# Shaping a nanobody against a DUF192 protein

Our target is a DUF192 domain-containing protein from Cyanophyceae, or possibly one domain of it: MADPRGQQLAVTAVTTLGGEEIFLEVAATPQQQALGLMYRDALPDDRGMLFPLGRPRPVSFWMKNVPVALDMVFIYNGTVQGIAADVPPCTADPCPTYGPGDQLIDQVIELRAGRAAELGLSEGDEVVIAPL

Our binder starts as this nanobody: QVQLQESGGGLVQSGGSLRLSCAASRNISSFYETGWYRQAPGNQRELVASITSGGITNYVDSVKGRFTISRDIAENTVYLQMNSLNPEDTAVYYCKGLRGPGLIFDAYWGKGTQVTVSS

Backbone model:
Amino acid sequence: MADPRGQQLAVTAVTTLGGEEIFLEVAATPQQQALGLMYRDALPDDRGMLFPLGRPRPVSFWMKNVPVALDMVFIYNGTVQGIAADVPPCTADPCPTYGPGDQLIDQVIELRAGRAAELGLSEGDEVVIAPL
Amino acid sequence: QVQLQESGGGLVQSGGSLRLSCAASRNISSFYETGWYRQAPGNQRELVASITSGGITNYVDSVKGRFTISRDIAENTVYLQMNSLNPEDTAVYYCKGLRGPGLIFDAYWGKGTQVTVSS
């Protein structure tokens, strides 16, 4: 059931992951990043959401109000730093958070759960994100 | 800018106790969660205990019943009381704080304090 509280963001970036083009909704503003994929149904296989973080810093993400599982791909300087795979919805407070420790992160891509494995993504992989 | 500073580490005999402190440069009530992690040489950093802004605590199974996380909002400090220590508890202990609006949390880490438990 579609929830009207969910956001649909402009697809303004693309990346090739595992040989497949993935089109990215870009959460460019703090408000867009705070909402993320909350209240959204599963993303299509060729879609993701990009969170550009600006200055590199350690971060963690949660799954509050996200109704489906997701993969989280943590990126620094064009290289995958870690992947939180098959992260489940948060059904009760307190919500767990997921991040690759104190490593610096400058971008995060969220994908449908299982998608990172299907694409063969691993730590150390190069990720090039281009504007559309 | 948030700074976290750990203290209270040291050398202790097996069966002994230590109390770790984490002083924050900003009001700890503004954190979604604060907690303690530890890292032994050659291992990844692992959660030990955490406490949310609402006071909900969580512990890794290996420390349940032995360690207690607490906080003093007036002193802007988070504590880890460690009892019945054994050599497997030897590690650098790090304080972590999570702050942020919603889905994305900035993660702040202290520089760590060494705990060594002799047999």

Numbering runs sequentially along each chain, with no antibody scheme. Nobody has measured binding here; every structure and outcome is a computed prediction.

Let's look at the site. It centres on the target's V59, S60 and F61, a strand flanked by R57 and P58 at one end and W62 at the other. Nearby lie a helix carrying Q33, A34 and L35, and loop residues including P94, C95 and T97.

The nanobody lays CDR3 along that strand, backbone to backbone. Its CDR1 and CDR2 reach the loop around target P94, while framework residues R45 and W109 meet target D102. Each round alters the best design so far, which we'll call the parent sequence, and is compared with it.

## CDR3 along the target strand

We begin with A107E. The binder's alanine rests against target P58 and V59 and shares a backbone hydrogen bond with P58. The replacement is predicted to be harmless but no help, so the parent sequence stands. Glutamate keeps those contacts and also touches and hydrogen-bonds to target S60. There seems to be room here, though the added contact earns nothing.

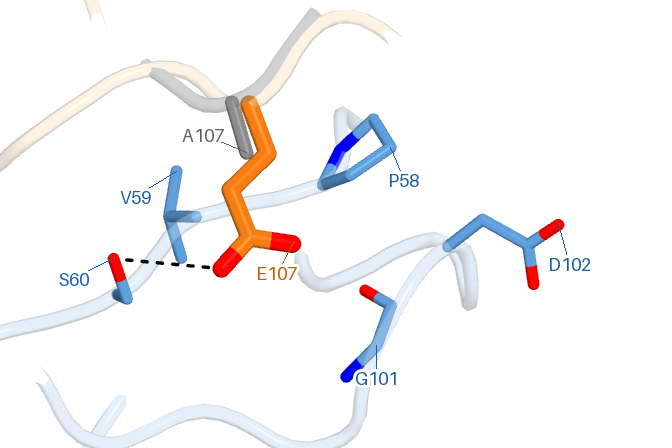
A107E, with the old side chain in gray, the new in orange, and target P58, V59, S60, G101 and D102 in blue. Here and below, any dashes link polar atoms that lie close in one sampled model; the text follows the consensus of the predictions, so the two can differ.

Round two is F105V. The binder's phenylalanine lies against target S60, W62 and T97, and its backbone pairs with S60. The predicted loss is large. The nanobody can no longer be placed reliably, probably because a short, branched side chain cannot cover the surface the ring does.

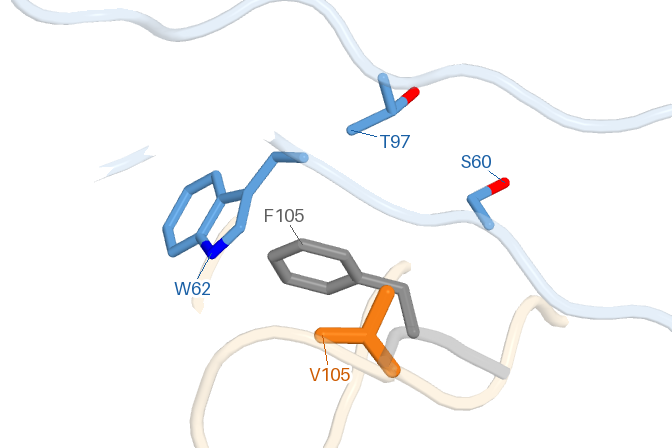
F105V beside target S60, W62 and T97.

Next come L98A, I104F and F105N together. Binder L98 touches target T97, I104 nestles among target Q33, F51, V59 and F61, and F105 sits against target W62. This variant comes out far behind in the prediction, with no dependable placement. Lost packing at 98 and 105 or crowding at 104 could be responsible; we can't separate them.

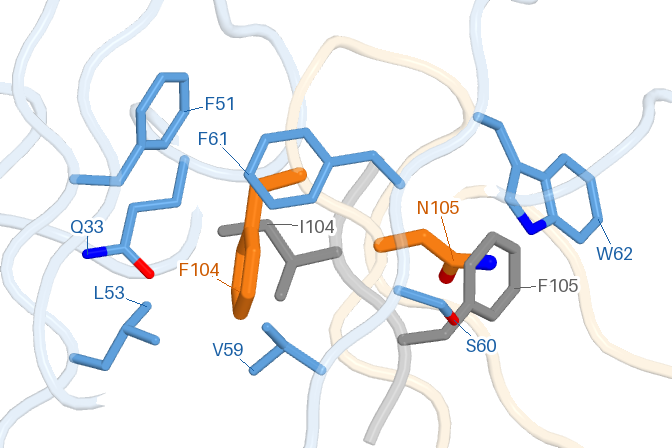
I104F and F105N among target Q33, F51, V59, F61 and W62.

Round four combines I56D, I104T and D106Y. The binder's I56, in CDR2, leans on target P94, I104 occupies that largely hydrophobic pocket, and D106 forms a salt bridge with target R57. Together they are predicted to impair binding severely, and the docking is uncertain. Making two nonpolar side chains polar while removing a charge pair offers several plausible causes.

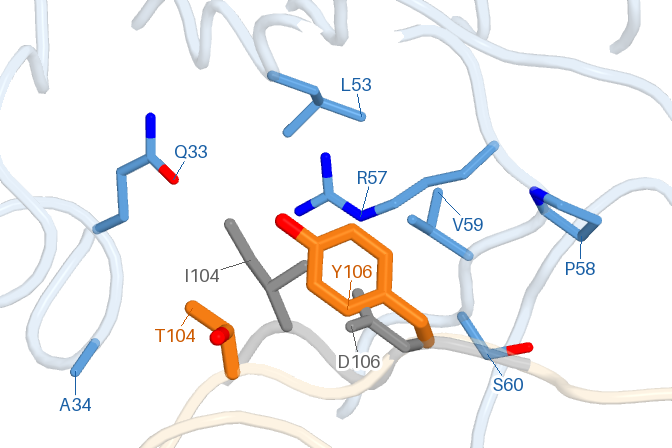
I104T and D106Y, laid onto the parent's pose, near target Q33, R57, P58 and V59.

Now take D106M alone, replacing the binder aspartate that pairs with target R57. The modelled interaction gets weaker, and no clear arrangement emerges. Methionine could lie along an arginine but cannot complement its charge, which suggests the salt bridge matters.

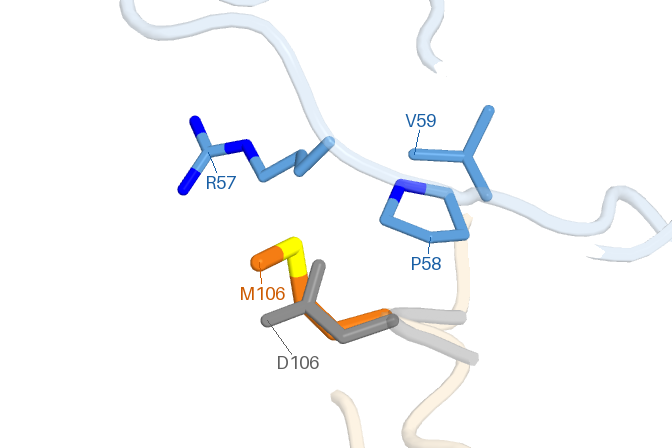
D106M with target R57, P58 and V59.

Round six pairs I104F with D106V, changing the binder's contacts with the pocket by target F61 and with R57. It is predicted to be harmful, and leaves the complex ill defined. Losing the acid may be explanation enough, so we learn little about the phenylalanine itself.

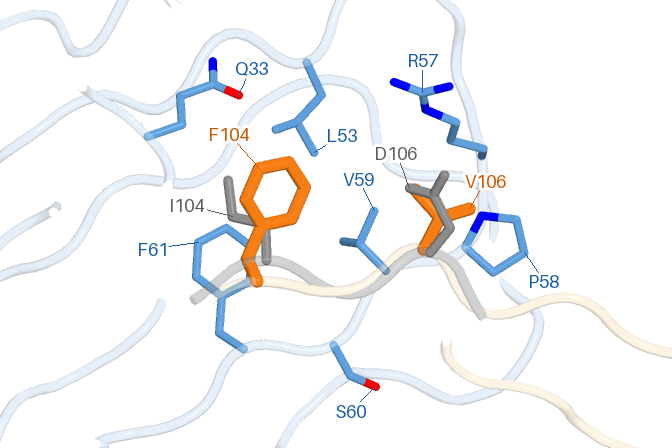
I104F and D106V near target Q33, L53, R57, V59 and F61.

## Around target W62 and P94

Round seven brings P101A and F105D. The binder's P101 has no lasting contact with the target, while F105 covers target S60, W62 and T97. We get a large predicted loss and no trustworthy structure. Putting a charge where a ring meets tryptophan is the likelier cause, although the proline replacement may contribute.

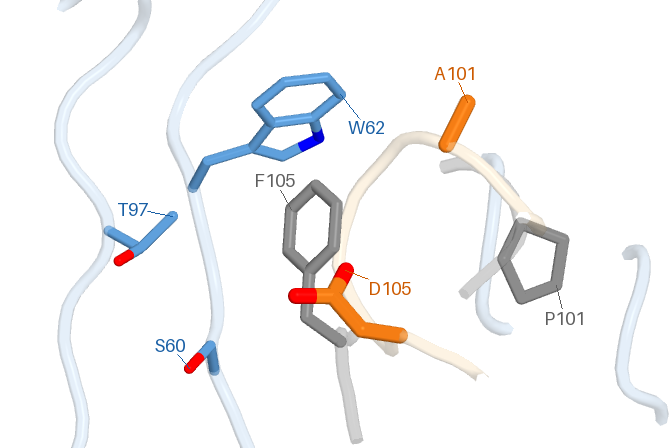
F105D and P101A, shown with target S60, W62 and T97.

Over in CDR1, we try Y32D. This tyrosine leans on target W62 and hydrogen-bonds to the backbone of target C95. The replacement is predicted to impair binding. The nanobody's position becomes doubtful; presumably aspartate is too short and too polar to do the tyrosine's jobs.

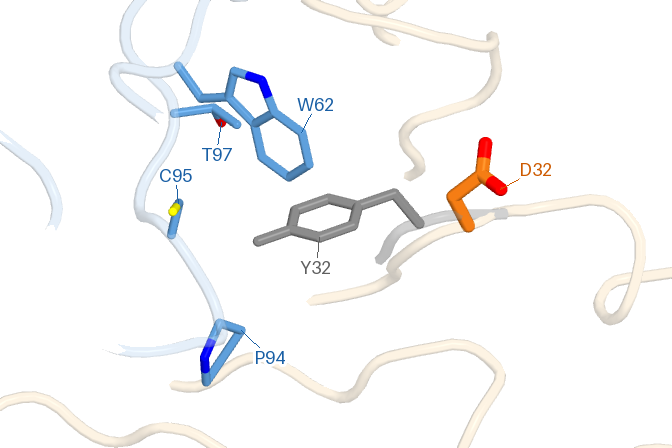
Y32D beside target W62, P94, C95 and T97.

What about F105M with A107L? These replace the binder's ring on target W62 and its methyl group by target P58 and V59. The pair comes out behind in the prediction, without a settled binding mode. Flexible methionine may be a poor substitute for a flat ring, but leucine's share is unknown.

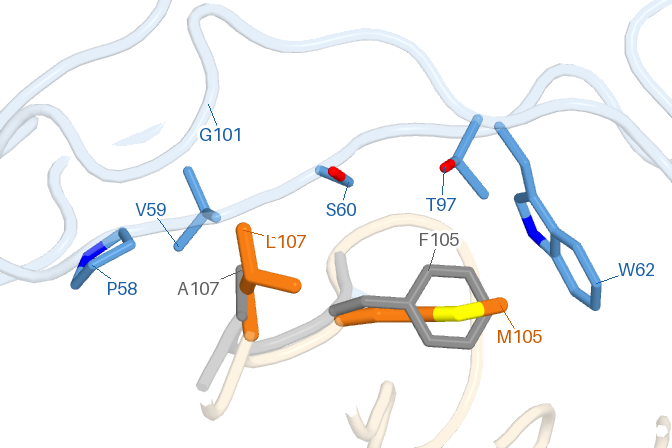
F105M and A107L along target P58, V59, S60, W62 and T97.

Round ten makes I56F, L98T and F105Q, at binder positions that touch target P94, T97 and W62, respectively. The result is a predicted loss, with contacts too uncertain to read. Removal of the F105 ring is again a suspect, though it isn't isolated. Our parent sequence is still the starting one.

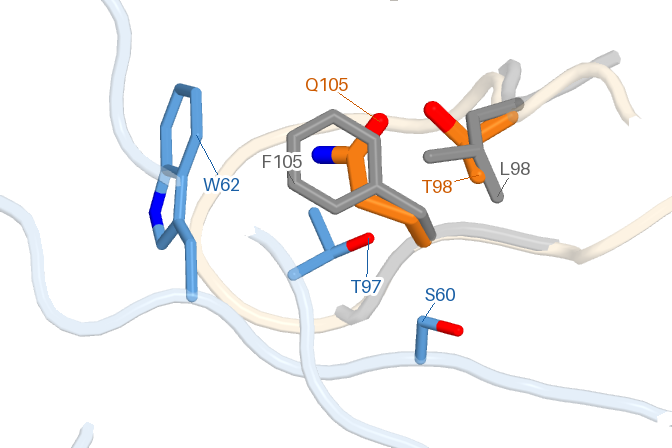
F105Q and L98T near target S60, W62 and T97.

In round eleven, P101D replaces the CDR3 proline that makes no steady target contact. This is predicted to improve binding, and it enters the parent sequence. The aspartate finds no steady partner either, but its neighbour, binder G102, gains a backbone hydrogen bond to target W62. Perhaps releasing proline's constraint lets the loop settle closer.

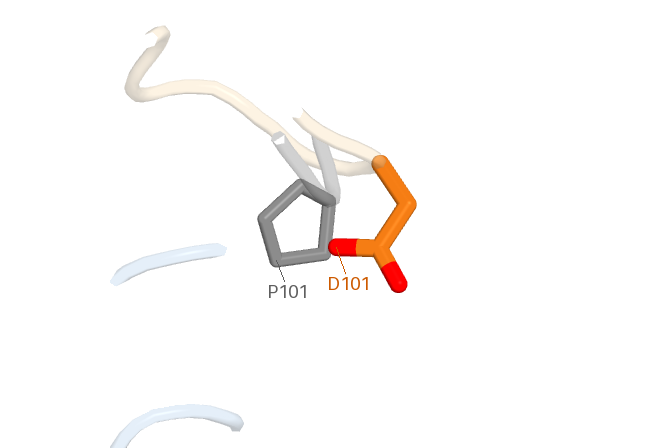
P101D, with no target residue near enough to be drawn.

Then we have Y32K and G102M. The binder's tyrosine meets target W62 and C95, and its glycine supplies that new backbone bond. The modelled interaction weakens, and the geometry is unresolved. Lysine lacks the aromatic face, and methionine may restrict a turn that needs glycine; either could matter.

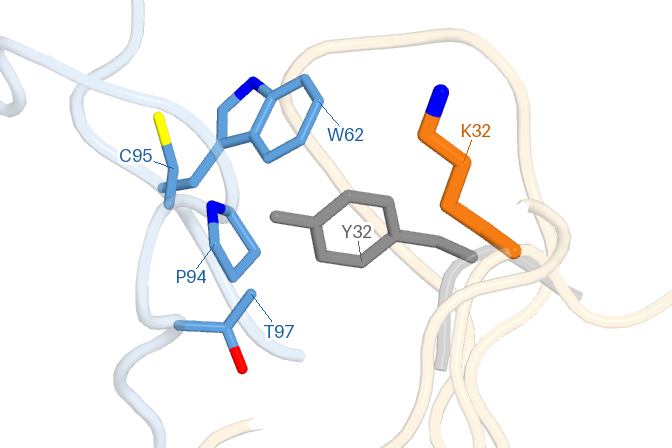
Y32K with target W62, P94, C95 and T97.

## Between the target strand and helix

Round thirteen, A107G, removes the binder methyl group lying against target P58 and V59. It is predicted to be harmful. The backbone bond to P58 survives, but the packing goes, as does a hydrogen bond that binder W109 makes to the backbone of target G101 in the parent. Since glutamate is tolerated, this position seems to need at least a small side chain, for packing or to steady the backbone.

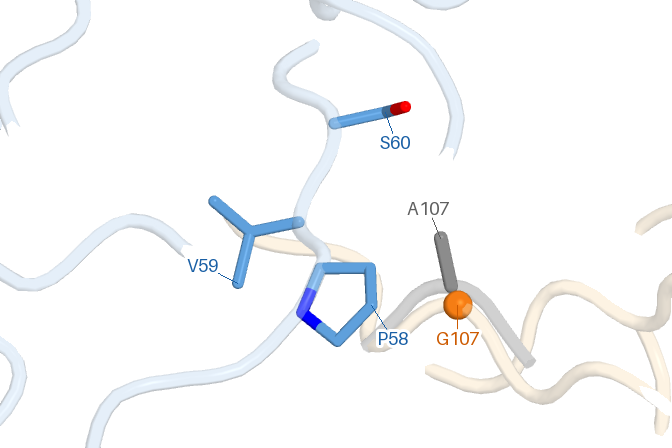
A107G opposite target P58, V59 and S60.

Next is L103F. In the current parent, this binder leucine touches target A34 and W62 and pairs with their backbones. The prediction is essentially unchanged, so leucine stays. Phenylalanine preserves those interactions and also reaches target G36, F51, F61 and E110. Why the wider contact brings no benefit is unclear.

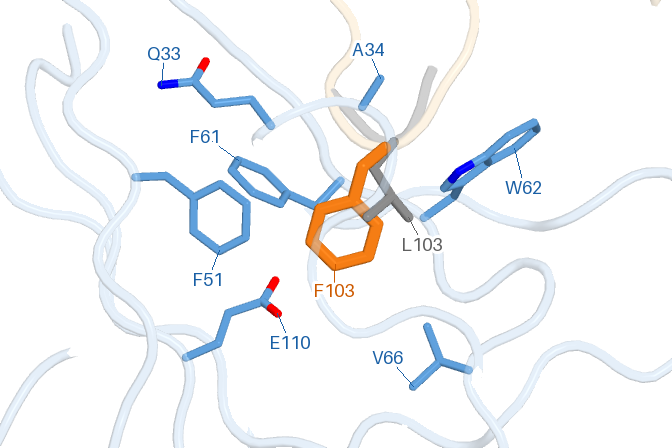
L103F among target A34, F51, F61, W62 and E110.

Round fifteen is I104L, at the binder residue surrounded by target Q33, F51, V59 and F61. It gives a predicted gain, and we carry it forward. Leucine keeps those partners except F51, and binder L103 now reaches target V66. Meanwhile binder Y32 loses its bond to target C95, and binder T52 leaves target P94. The contacts alone don't explain the gain; the different branching may seat CDR3 more comfortably.

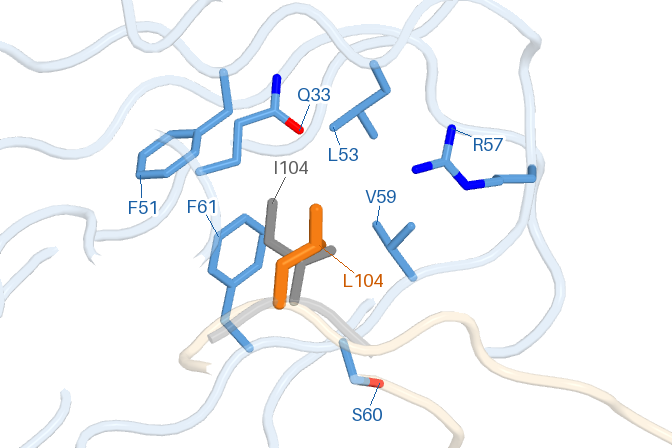
I104L amid target Q33, F51, V59 and F61.

Now F105Y adds a hydroxyl to the binder ring that touches target S60, W62 and T97. The variant comes out behind in the prediction. Tyrosine retains the backbone bond to S60 and the contact with W62, but no longer lies against S60 or T97. So aromatic character alone appears insufficient, and the hydroxyl may push the ring out of place.

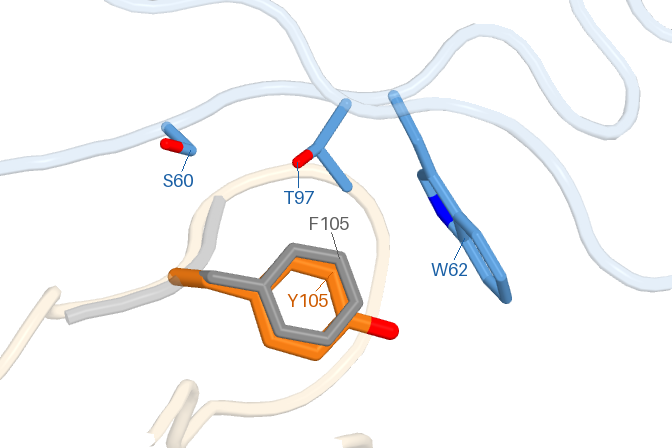
F105Y against target S60, W62 and T97.

## The CDR2 and CDR3 contacts

Round seventeen joins I56H, at the binder's contact with target P94, to A107V, beside target P58 and V59. The modelled interaction gets stronger, and both join the parent sequence. Histidine stays on P94, while valine keeps alanine's contacts and adds target S60. Binder Y32 regains its bond to target C95, although binder K96 and W109 lose hydrogen bonds to target S60 and G101. Valine's liking for extended backbones may help, but glutamate also reaches S60 without a gain, and neither replacement is tested alone.

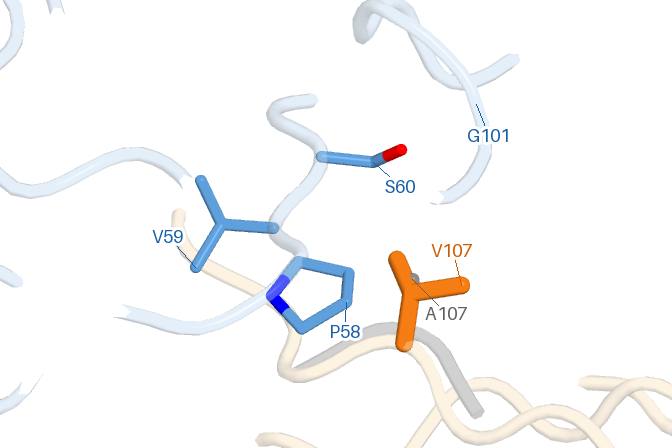
A107V beside target P58, V59, S60 and G101.

Round eighteen combines S53N, G54R and L103V. The binder's S53 and G54 have no stable target partners; its L103 now touches target L35, G36, M38, W62 and V66. The combination is predicted to be helpful, and all three are kept. Binder R54 forms a salt bridge with target D93, while N53 remains unengaged. Binder V103 holds the backbone bonds to target A34 and W62 and sits against L35, M38, F61 and W62. The new charge pair is an attractive explanation, but the credit belongs to the set.

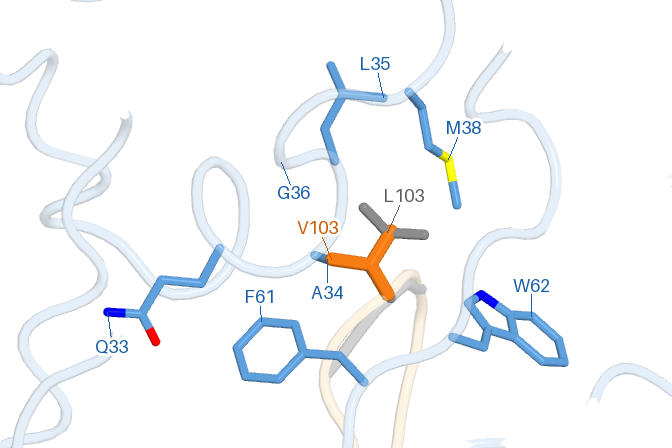
L103V among target A34, L35, M38, F61 and W62.

## The whole interface

That brings us to the best design, which carries S53N, G54R, I56H, P101D, L103V, I104L and A107V. It comes out far ahead of the start in the prediction, with a confidently modelled interface.

Here is its sequence: QVQLQESGGGLVQSGGSLRLSCAASRNISSFYETGWYRQAPGNQRELVASITNRGHTNYVDSVKGRFTISRDIAENTVYLQMNSLNPEDTAVYYCKGLRGDGVLFDVYWGKGTQVTVSS

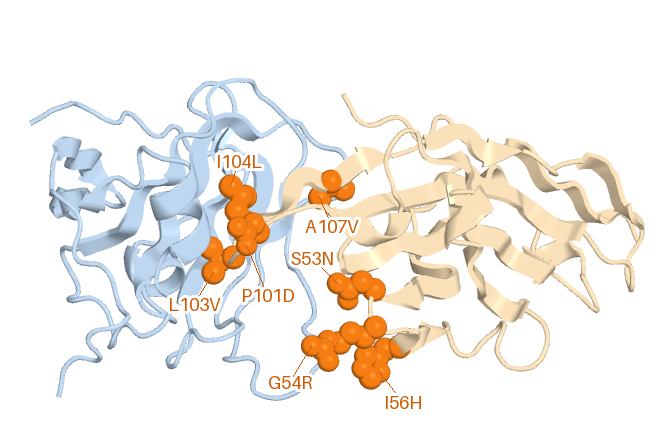
The final complex, with the target in pale blue, the binder in pale orange, and side chains that differ from the start as orange spheres.

So what does this target want? The predictions favor a CDR3 whose backbone pairs with target A34, P58, S60 and W62. Along that binder loop, they favor phenylalanine at 105, where even tyrosine falls short, and aspartate at 106, facing target R57. Leucine is preferred to isoleucine at 104. Position 103 accepts hydrophobic side chains of several sizes, and 107 accepts alanine, glutamate or valine. Aspartate beats proline at 101, next to a glycine whose backbone reaches target W62.

Outside CDR3, the predictions favor keeping binder Y32 against target W62. The best design also sets H56 on target P94 and R54 opposite target D93, though each is supported only in combination with other replacements.

As for what to avoid, the predictions argue against replacing binder F105, removing the charge at 106, trading Y32 for a charged residue, or cutting 107 back to glycine. And extra contacts, by themselves, are no promise of better predicted binding.